Engineer: The target is an F420-dependent NADP oxidoreductase from Porphyromonadaceae: MTAERIVLLGAGRLATHLSRALKAYAPERRIVQIYSPGGHSARRLAESLGDDVQVASRVDELDRTADCYLFAVPDTAIAEVAESLSVHSIGGDALWVHVSGATPLEALSLGHRDAAVLYPLQTFSEGRELDFRKVPLYLEGATPEAKTAVEALGRELSDVVSWATSEQRQVLHIAAVVACNFSNYLIGRAESLLVAQGLPPKAILPLLDEMNEKLHHLPAVEAQTGPAQRGDKETIRRHQAFLIKSGEAELAALYDELSTAIQHIYGAISR

The starting nanobody, numbered sequentially rather than by an antibody scheme, is: EVQLVESGGGVVQPGGSLRLSCVASRIIDPLIRIAWYRQTPGNQRDWLATITIDGSTRYADSVKGRFTVSRDNAKNTVYLQMNSLRPEDTALYYCRDRQYDYWGQGTLVTVSS

Folding the sequences together gives this model.
């Protein structure tokens, strides 16, 4: 059994977390080279990983005998970099994997036989530690060989591995934006209301912790509370009046939109 | 330890042909997935062709139509038939076992007028 040699294309936040996870959890796999245009970010990442990792600033400098090429470049660059590898006849006998939720498998599989996707469903932040074992990975493969190879890689990196088509990954990405990114925006607006009244912005954290805990046990539809769910129009009216008087007309409009949406759901099913 | 041995290299004129062989040092170790590479001085090894135990083949664009990879499972041997050879085909040719990632020592092919 020999170490699998990996070329990492890209040196951004996801590439950084992936490379650390590979080092921690997949010792039978070795990043031998990191690429970024011009080489600067690749050099910084390579230095953080160790002495044996080479840097490439151009595609024609890439290792040609590697077993796997991981496309952790920005989504808009995946197809261009893949075409450049093909033009230079690089990695024709290797697995090509991209990590994008938004990019179809076809971005690789049109020009390369053993193409796959390994999509981590998580937000990746600079400087924040992340337990990659808990990050859900959604896999796709163009051939049986690619499926077998990407599954082996995925299960070494994470305990949570599933298959998803390109269309299913798009739905997962949309759901993540709605559930996580938009919720974070709403939490920020709630913090601002608290600060404006001299209250600690973290005062709502225990409430958010309980909301999240309930979702492990109940569907979100069953866990919904609040004046809109109850049909408490007087409370809604008072809240909107307060927001308008406080100069928060945009938040008052959003409050109305969300209350109406919740009322439609529970008005339709309550009886 | 299993080793791969290439043979069949030599000197040939442009337009000529050669057949390379790749065999495992122990006959009981089947050649499941074998790839051919070549290397010119100062450069990395470049992939040329792959054959799997079921006979499926793949080729790099640079050799498609001129090179043919084949296998004889009874002899546990993989072949690279090289036709219409050109001076730029001059290289050290390696076989690589993709199952265990072993390399042979290489066999030299020289194409000169």
């Amino acid at each position: 059994m020999t170490a699998e040699r990996i070329v990492l294309l890209g040196a951004g936040r996801l590439a950084t977390h992936l490379s650390r996870a590979l080092k921690a959890y997949a010792p039978e796999r070795r990043i031998v080279q990191i690429y970024s245009p011009g080489g600067h970010s690749a050099r910084r990442l390579a230095e953080s990983l160790g002495d044996d990792v080479q840097v490439a600033s151009r595609v024609d400098e890439l290792d040609r005998t590697a077993d796997c090429y991981l496309f952790a470049v920005p989504d808009t660059a995946i197809a261009e970099v893949a075409e450049s590898l093909s033009v230079h006849s690089i990695g024709g006998d290797a697995l090509w994997v991209h990590v994008s939720g938004a990019t179809p498998l076809e971005a690789l599989s049109l020009g390369h036989r053993d193409a796959a996707v390994l999509y981590p469903l998580q937000t990746f932040s600079e400087g924040r530690e992340l337990d990659f074992r808990k990050v859900p990975l959604y896999l796709e493969g163009a051939t049986p060989e690619a499926k077998t190879a990407v599954e082996a890689l995925g299960r070494e990196l994470s305990d949570v591995v599933s298959w998803a088509t390109s269309e299913q990954r798009q739905v997962l990405h949309i759901a993540a934006v709605v559930a996580c990114n938009f919720s974070n925006y709403l939490i920020g607006r709630a913090e601002s209301l608290l600060v404006a009244q001299g209250l600690p912005p973290k005062a709502i954290l225990p409430l958010l912790d309980e909301m999240n805990e309930k979702l492990h046990h109940l569907p979100a539809v069953e866990a919904q509370t609040g004046p809109a769910q109850r049909g408490d129009k007087e409370t809604i009216r008072r809240h909107q009046a307060f927001l308008i008087k406080s100069g928060e007309a945009e938040l008052a409009a959003l409050y109305d939109e969300l209350s109406t949406a919740i009322q439609h759901i529970y008005g339709a099913i309550s009886r | 330890e299993v080793q791969l041995v290439e043979s069949g290299g030599g000197v040939v004129q442009p337009g000529g042909s050669l057949r390379l062989s790749c065999v495992a040092s122990r006959i009981i170790d089947p050649l499941i997935r074998i790839a051919w590479y070549r290397q010119t001085p100062g450069n990395q090894r470049d992939w040329l062709a792959t054959i799997t135990i079921d006979g499926s083949t793949r080729y790099a664009d640079s050799v498609k139509g001129r090179f043919t990879v084949s296998r004889d499972n009874a002899k546990n041997t993989v072949y690279l038939q090289m036709n219409s050879l050109r001076p730029e085909d001059t290289a050290l040719y390696y076989c690589r076992d993709r199952q265990y990632d072993y390399w042979g020592q290489g066999t030299l092919v020289t194409v000169s007028s």

How does it sit?

Analyst: Every structure and binding effect here is computed, not measured. The nanobody lies mainly against target loops. Its R33 in CDR1, R58 in CDR2, and R96 and R98 in CDR3 form salt bridges to an acidic patch made of target D67, D93 and D114. From the framework, Y37 and W103 rest on target T65, W47 covers G92 and D93, and Q44 and D46 engage target R64. This design is our first reference.

Engineer: What happens with R58Q and D101N together?

Analyst: The pair is predicted to diminish binding sharply. In the reference, binder R58 bridges to target D93 and D114 and hydrogen-bonds to the G92 backbone, while D101 in CDR3 sits near the like-charged target D67. Both swaps remove a charge, and no reliable pose emerges. Losing the arginine's bridges may outweigh any relief from repulsion, but the two effects can't be separated.

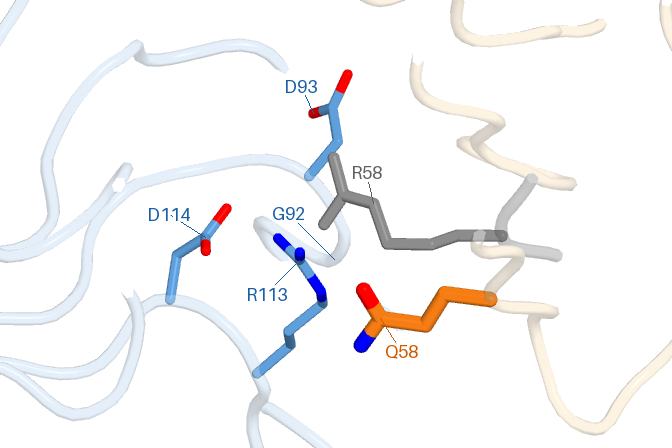
R58Q near target G92, D93, R113 and D114, with the old side chain gray, the new one orange and target residues blue. Only one of the repeated predictions is pictured each time, with dashes for its possible hydrogen bonds; only those that persist from model to model count as bonds in the text.

Engineer: What about I53D in CDR2?

Analyst: It is predicted to boost binding greatly, and this design becomes the reference. Neither isoleucine nor aspartate holds a steady contact with the target, so the contacts don't explain the gain. A polar side chain might suit the loop's shape or its exposure to water.

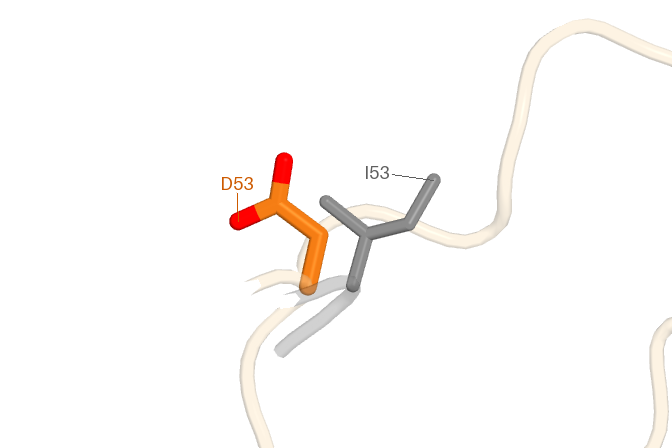
I53D, with no target residue near enough to draw.

Engineer: And T50N, also in CDR2?

Analyst: A large drop in binding is predicted. Binder T50 lies against target D93 and hydrogen-bonds to it, whereas the asparagine design has no trustworthy placement. Asparagine can hydrogen-bond too, so the trouble may be shape: it reaches farther and lacks threonine's branch next to the backbone.

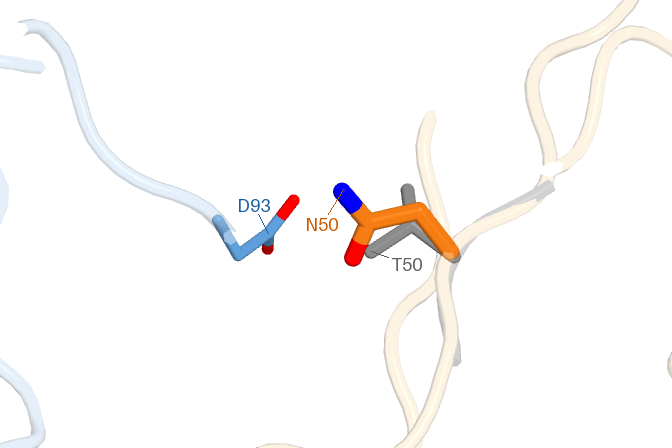
T50N laid onto the earlier pose, beside target D93.

Engineer: How does T52Y fare?

Analyst: This swap is predicted to boost binding, so it joins I53D in the reference. Threonine at this CDR2 position makes no lasting contact, but tyrosine reaches target R113, and an aromatic ring is a good partner for arginine's flat, charged end. Nearby, binder R58 gives up its bridges to D93 and D114 and its charge conflict with R113. Binder R33 picks up such a conflict, and R98 settles against D93.

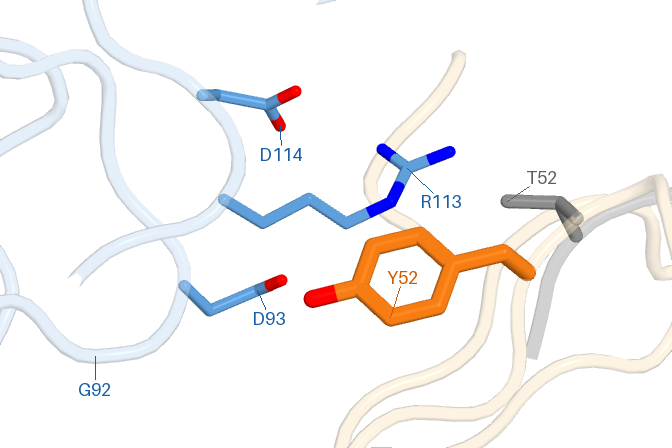
T52Y with target G92, D93, R113 and D114.

Engineer: What does R98I do in CDR3?

Analyst: Binding is predicted to diminish steeply. Binder R98 forms salt bridges to target D67 and D93 and hydrogen-bonds to the D93 backbone. Isoleucine's side chain can do none of this, and the pose becomes uncertain. These acids probably need a positive partner between them.

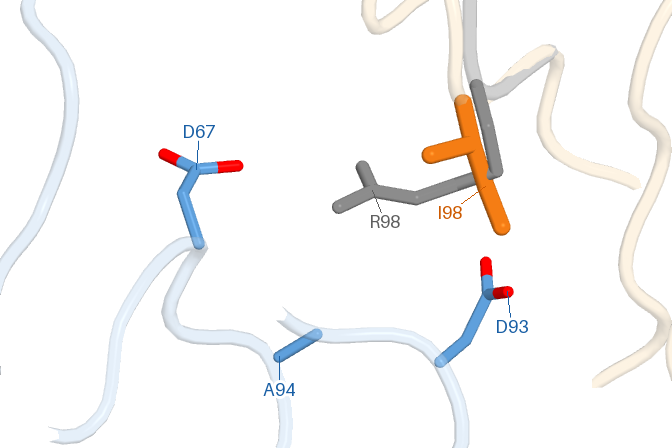
R98I laid onto the earlier pose, with target D67, D93 and A94.

Engineer: And R33L in CDR1?

Analyst: It is predicted to diminish binding severely. In the reference, binder R33 pairs with target D93 and D114 and hydrogen-bonds to the D93 backbone. With leucine, the nanobody can't be placed with confidence. The arginine's attractions seem to be worth more than the cost of lying near target R113.

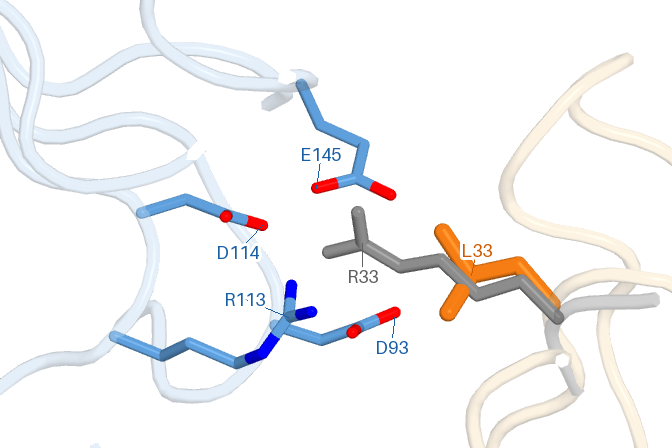
R33L laid onto the earlier pose, with target D93, R113, D114 and E145.

Engineer: Suppose we combine I34V and D53L.

Analyst: Together they are predicted to diminish binding greatly. Neither binder position, 34 in CDR1 or 53 in CDR2, touches the target steadily before or after. Binder R33 even escapes its repulsion with target R113, so the contacts offer no explanation. The result fits a preference for aspartate over a hydrophobic residue at 53, though I34V may contribute.

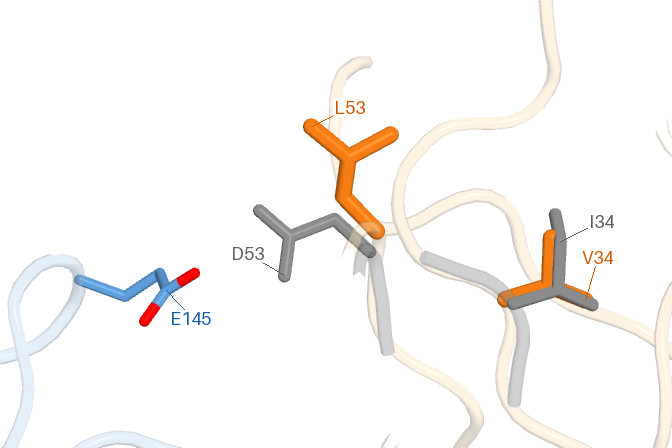
D53L and I34V, with target E145.

Engineer: What about D53I with D101E?

Analyst: The predicted loss of binding is large. Binder position 53 still has no steady partner, while E101 leaves the repulsion with target D67 behind and rests on target T2. D53I reverses an earlier large gain, making it the likelier cause, and the effect of D101E alone remains unknown.

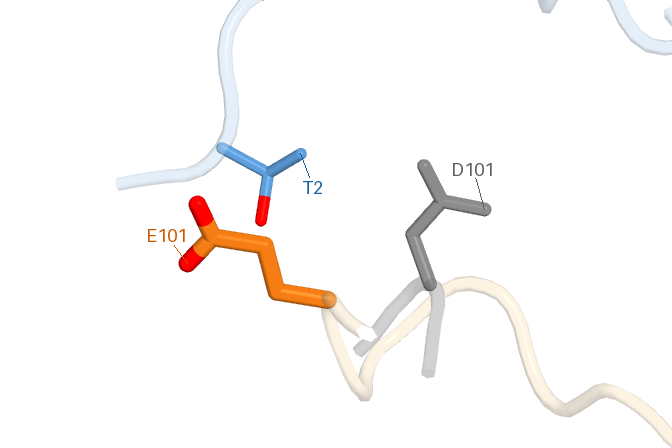
D101E near target T2, with the old binder laid onto the new pose.

Engineer: How does Y52R compare?

Analyst: It is predicted to diminish binding, and tyrosine stays. The ring's contact with target R113 disappears, and the new arginine only grazes target E145. Repulsion with R113 also passes from binder R33 to R58. Another positive charge is probably a poor substitute for an aromatic face here.

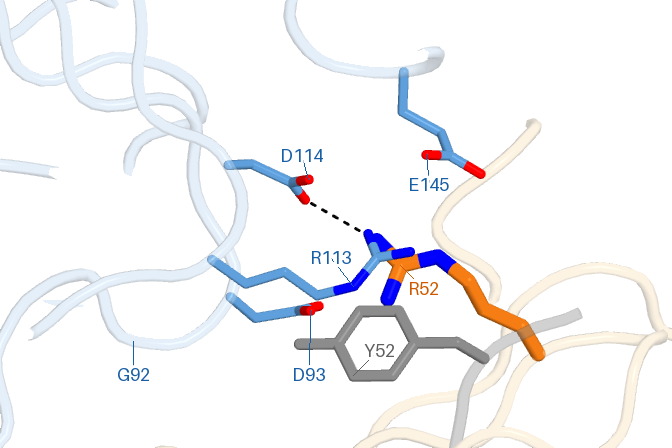
Y52R with target G92, D93, R113, D114 and E145.

Engineer: What do P30S and S56D do together?

Analyst: They are predicted to boost binding, and both enter the reference. Binder position 30 in CDR1 has no steady contact either way. In CDR2, S56 has none, but D56 forms a salt bridge to target R113, and the existing binder D54 gains one too. Repulsion with R113 shifts from binder R33 to R58. The acids around R113 plausibly explain the gain, although P30S could share the credit.

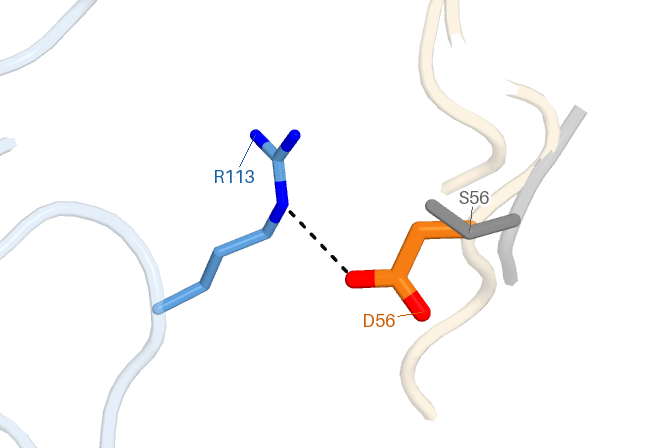
S56D beside target R113.

Engineer: And T50I?

Analyst: Predicted binding is essentially unchanged, so the reference keeps threonine. By now binder T50 simply rests on target D93 without a hydrogen bond, and isoleucine does likewise. Binder R33 loses its hydrogen bond to the D93 backbone, touches target E145 and takes over the R113 repulsion from R58. Isoleucine shares threonine's branching, which suggests that shape matters more here than the hydroxyl.

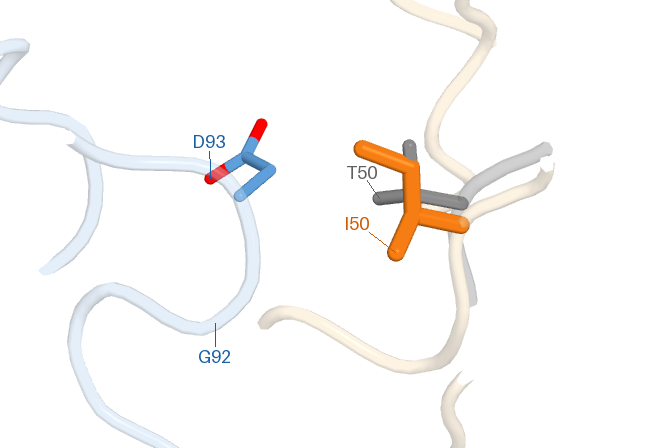
T50I with target G92 and D93.

Engineer: What happens with R98A?

Analyst: It is predicted to diminish binding drastically. Alanine cannot supply the arginine's bridges to target D67 and D93 or its hydrogen bond to the backbone, and no dependable pose remains. Since a small side chain fares as poorly as isoleucine, the likely problem is the missing charge and reach rather than crowding.

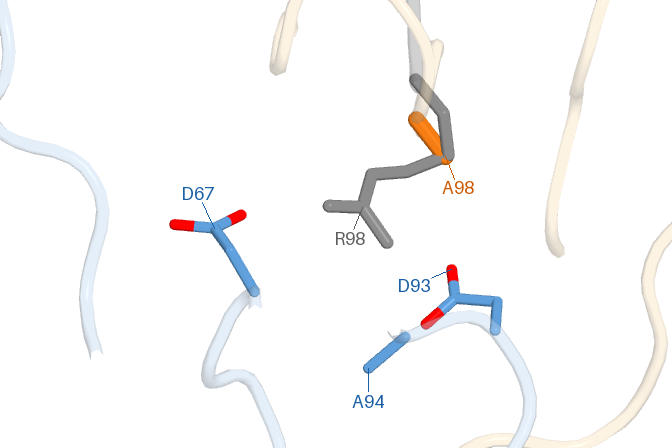
R98A laid onto the earlier pose, with target D67, D93 and A94.

Engineer: What about R58E?

Analyst: The prediction is a steep fall in binding. In this reference, binder R58 lies against target R113 despite their like charges, so glutamate might look like a natural partner. Yet the complex has no convincing arrangement, as with the design containing R58Q. The contacts don't fully explain this. Perhaps arginine's packing matters, or its charge suits the wider acidic patch around target D93 and D114.

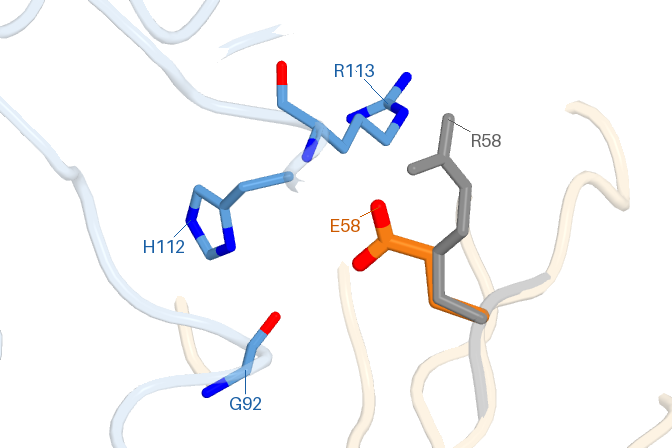
R58E laid onto the earlier pose, with target G92, H112 and R113.

Engineer: How does D56E fare?

Analyst: It is predicted to leave binding about level, and aspartate stays. Glutamate keeps the salt bridge to target R113 and also rests against it, while binder R58 loses its repulsion with that residue. Either acid appears able to reach this flexible partner.

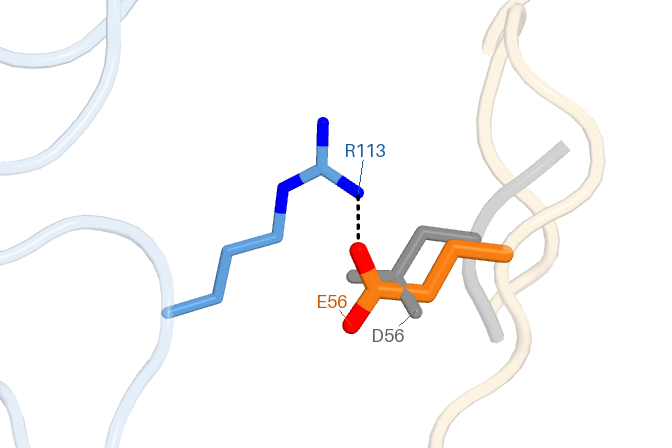
D56E beside target R113.

Engineer: And T50R?

Analyst: This swap is predicted to diminish binding heavily. Where binder T50 rests on target D93, arginine hydrogen-bonds to that residue's backbone, but the pose shifts. Binder R33 loses both its own hydrogen bond to that backbone and its bridge to target D114. The long side chain probably disrupts its neighbour, consistent with a site that suits compact, branched residues.

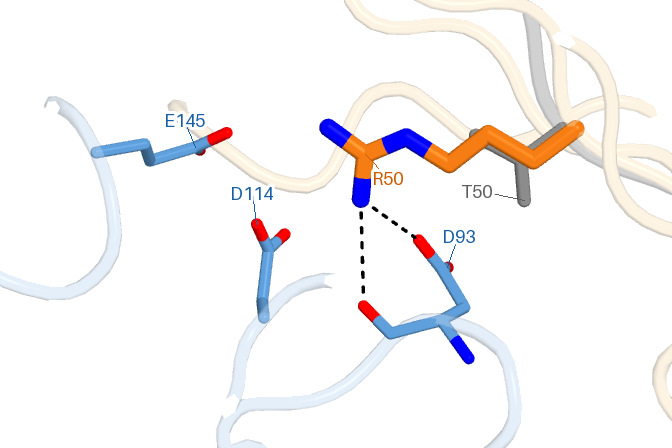
T50R with target D93, D114 and E145.

Engineer: Which design comes out best overall?

Analyst: The one carrying P30S, T52Y, I53D and S56D, which has a confidently modelled interface and is predicted to bind far better than the start: EVQLVESGGGVVQPGGSLRLSCVASRIIDSLIRIAWYRQTPGNQRDWLATIYDDGDTRYADSVKGRFTVSRDNAKNTVYLQMNSLRPEDTALYYCRDRQYDYWGQGTLVTVSS

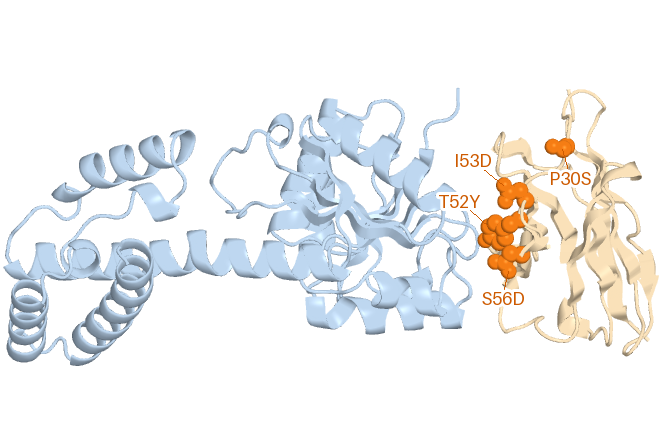
The final complex, with the target pale blue, the binder pale orange and side chains that differ from the start as orange spheres.

Engineer: So what does this target want from a binder?

Analyst: The predictions favor positive charge over its acidic loops and a mix of aromatic and acidic residues around its R113. Binder R98 spans target D67 and D93, R33 holds D114 and the D93 backbone, and R96 also pairs with D67. Against target R113, they favor tyrosine at binder 52, aspartate or glutamate at 56 alongside D54, and keeping R58 despite its charge.

Binder 50 does best with threonine or isoleucine against target D93. Aspartate is favored at 53, although it lies near the like-charged target E145 and the contacts give no reason. Binder Y37, Q44, D46, W47 and W103 provide the framework contacts, mainly with target R64, T65, G92 and D93, but no swap tests their importance.

The predictions argue against hydrophobic replacements for binder R33, R98 or D53, against asparagine or arginine at 50, against arginine at 52, and against reversing the charge at 58.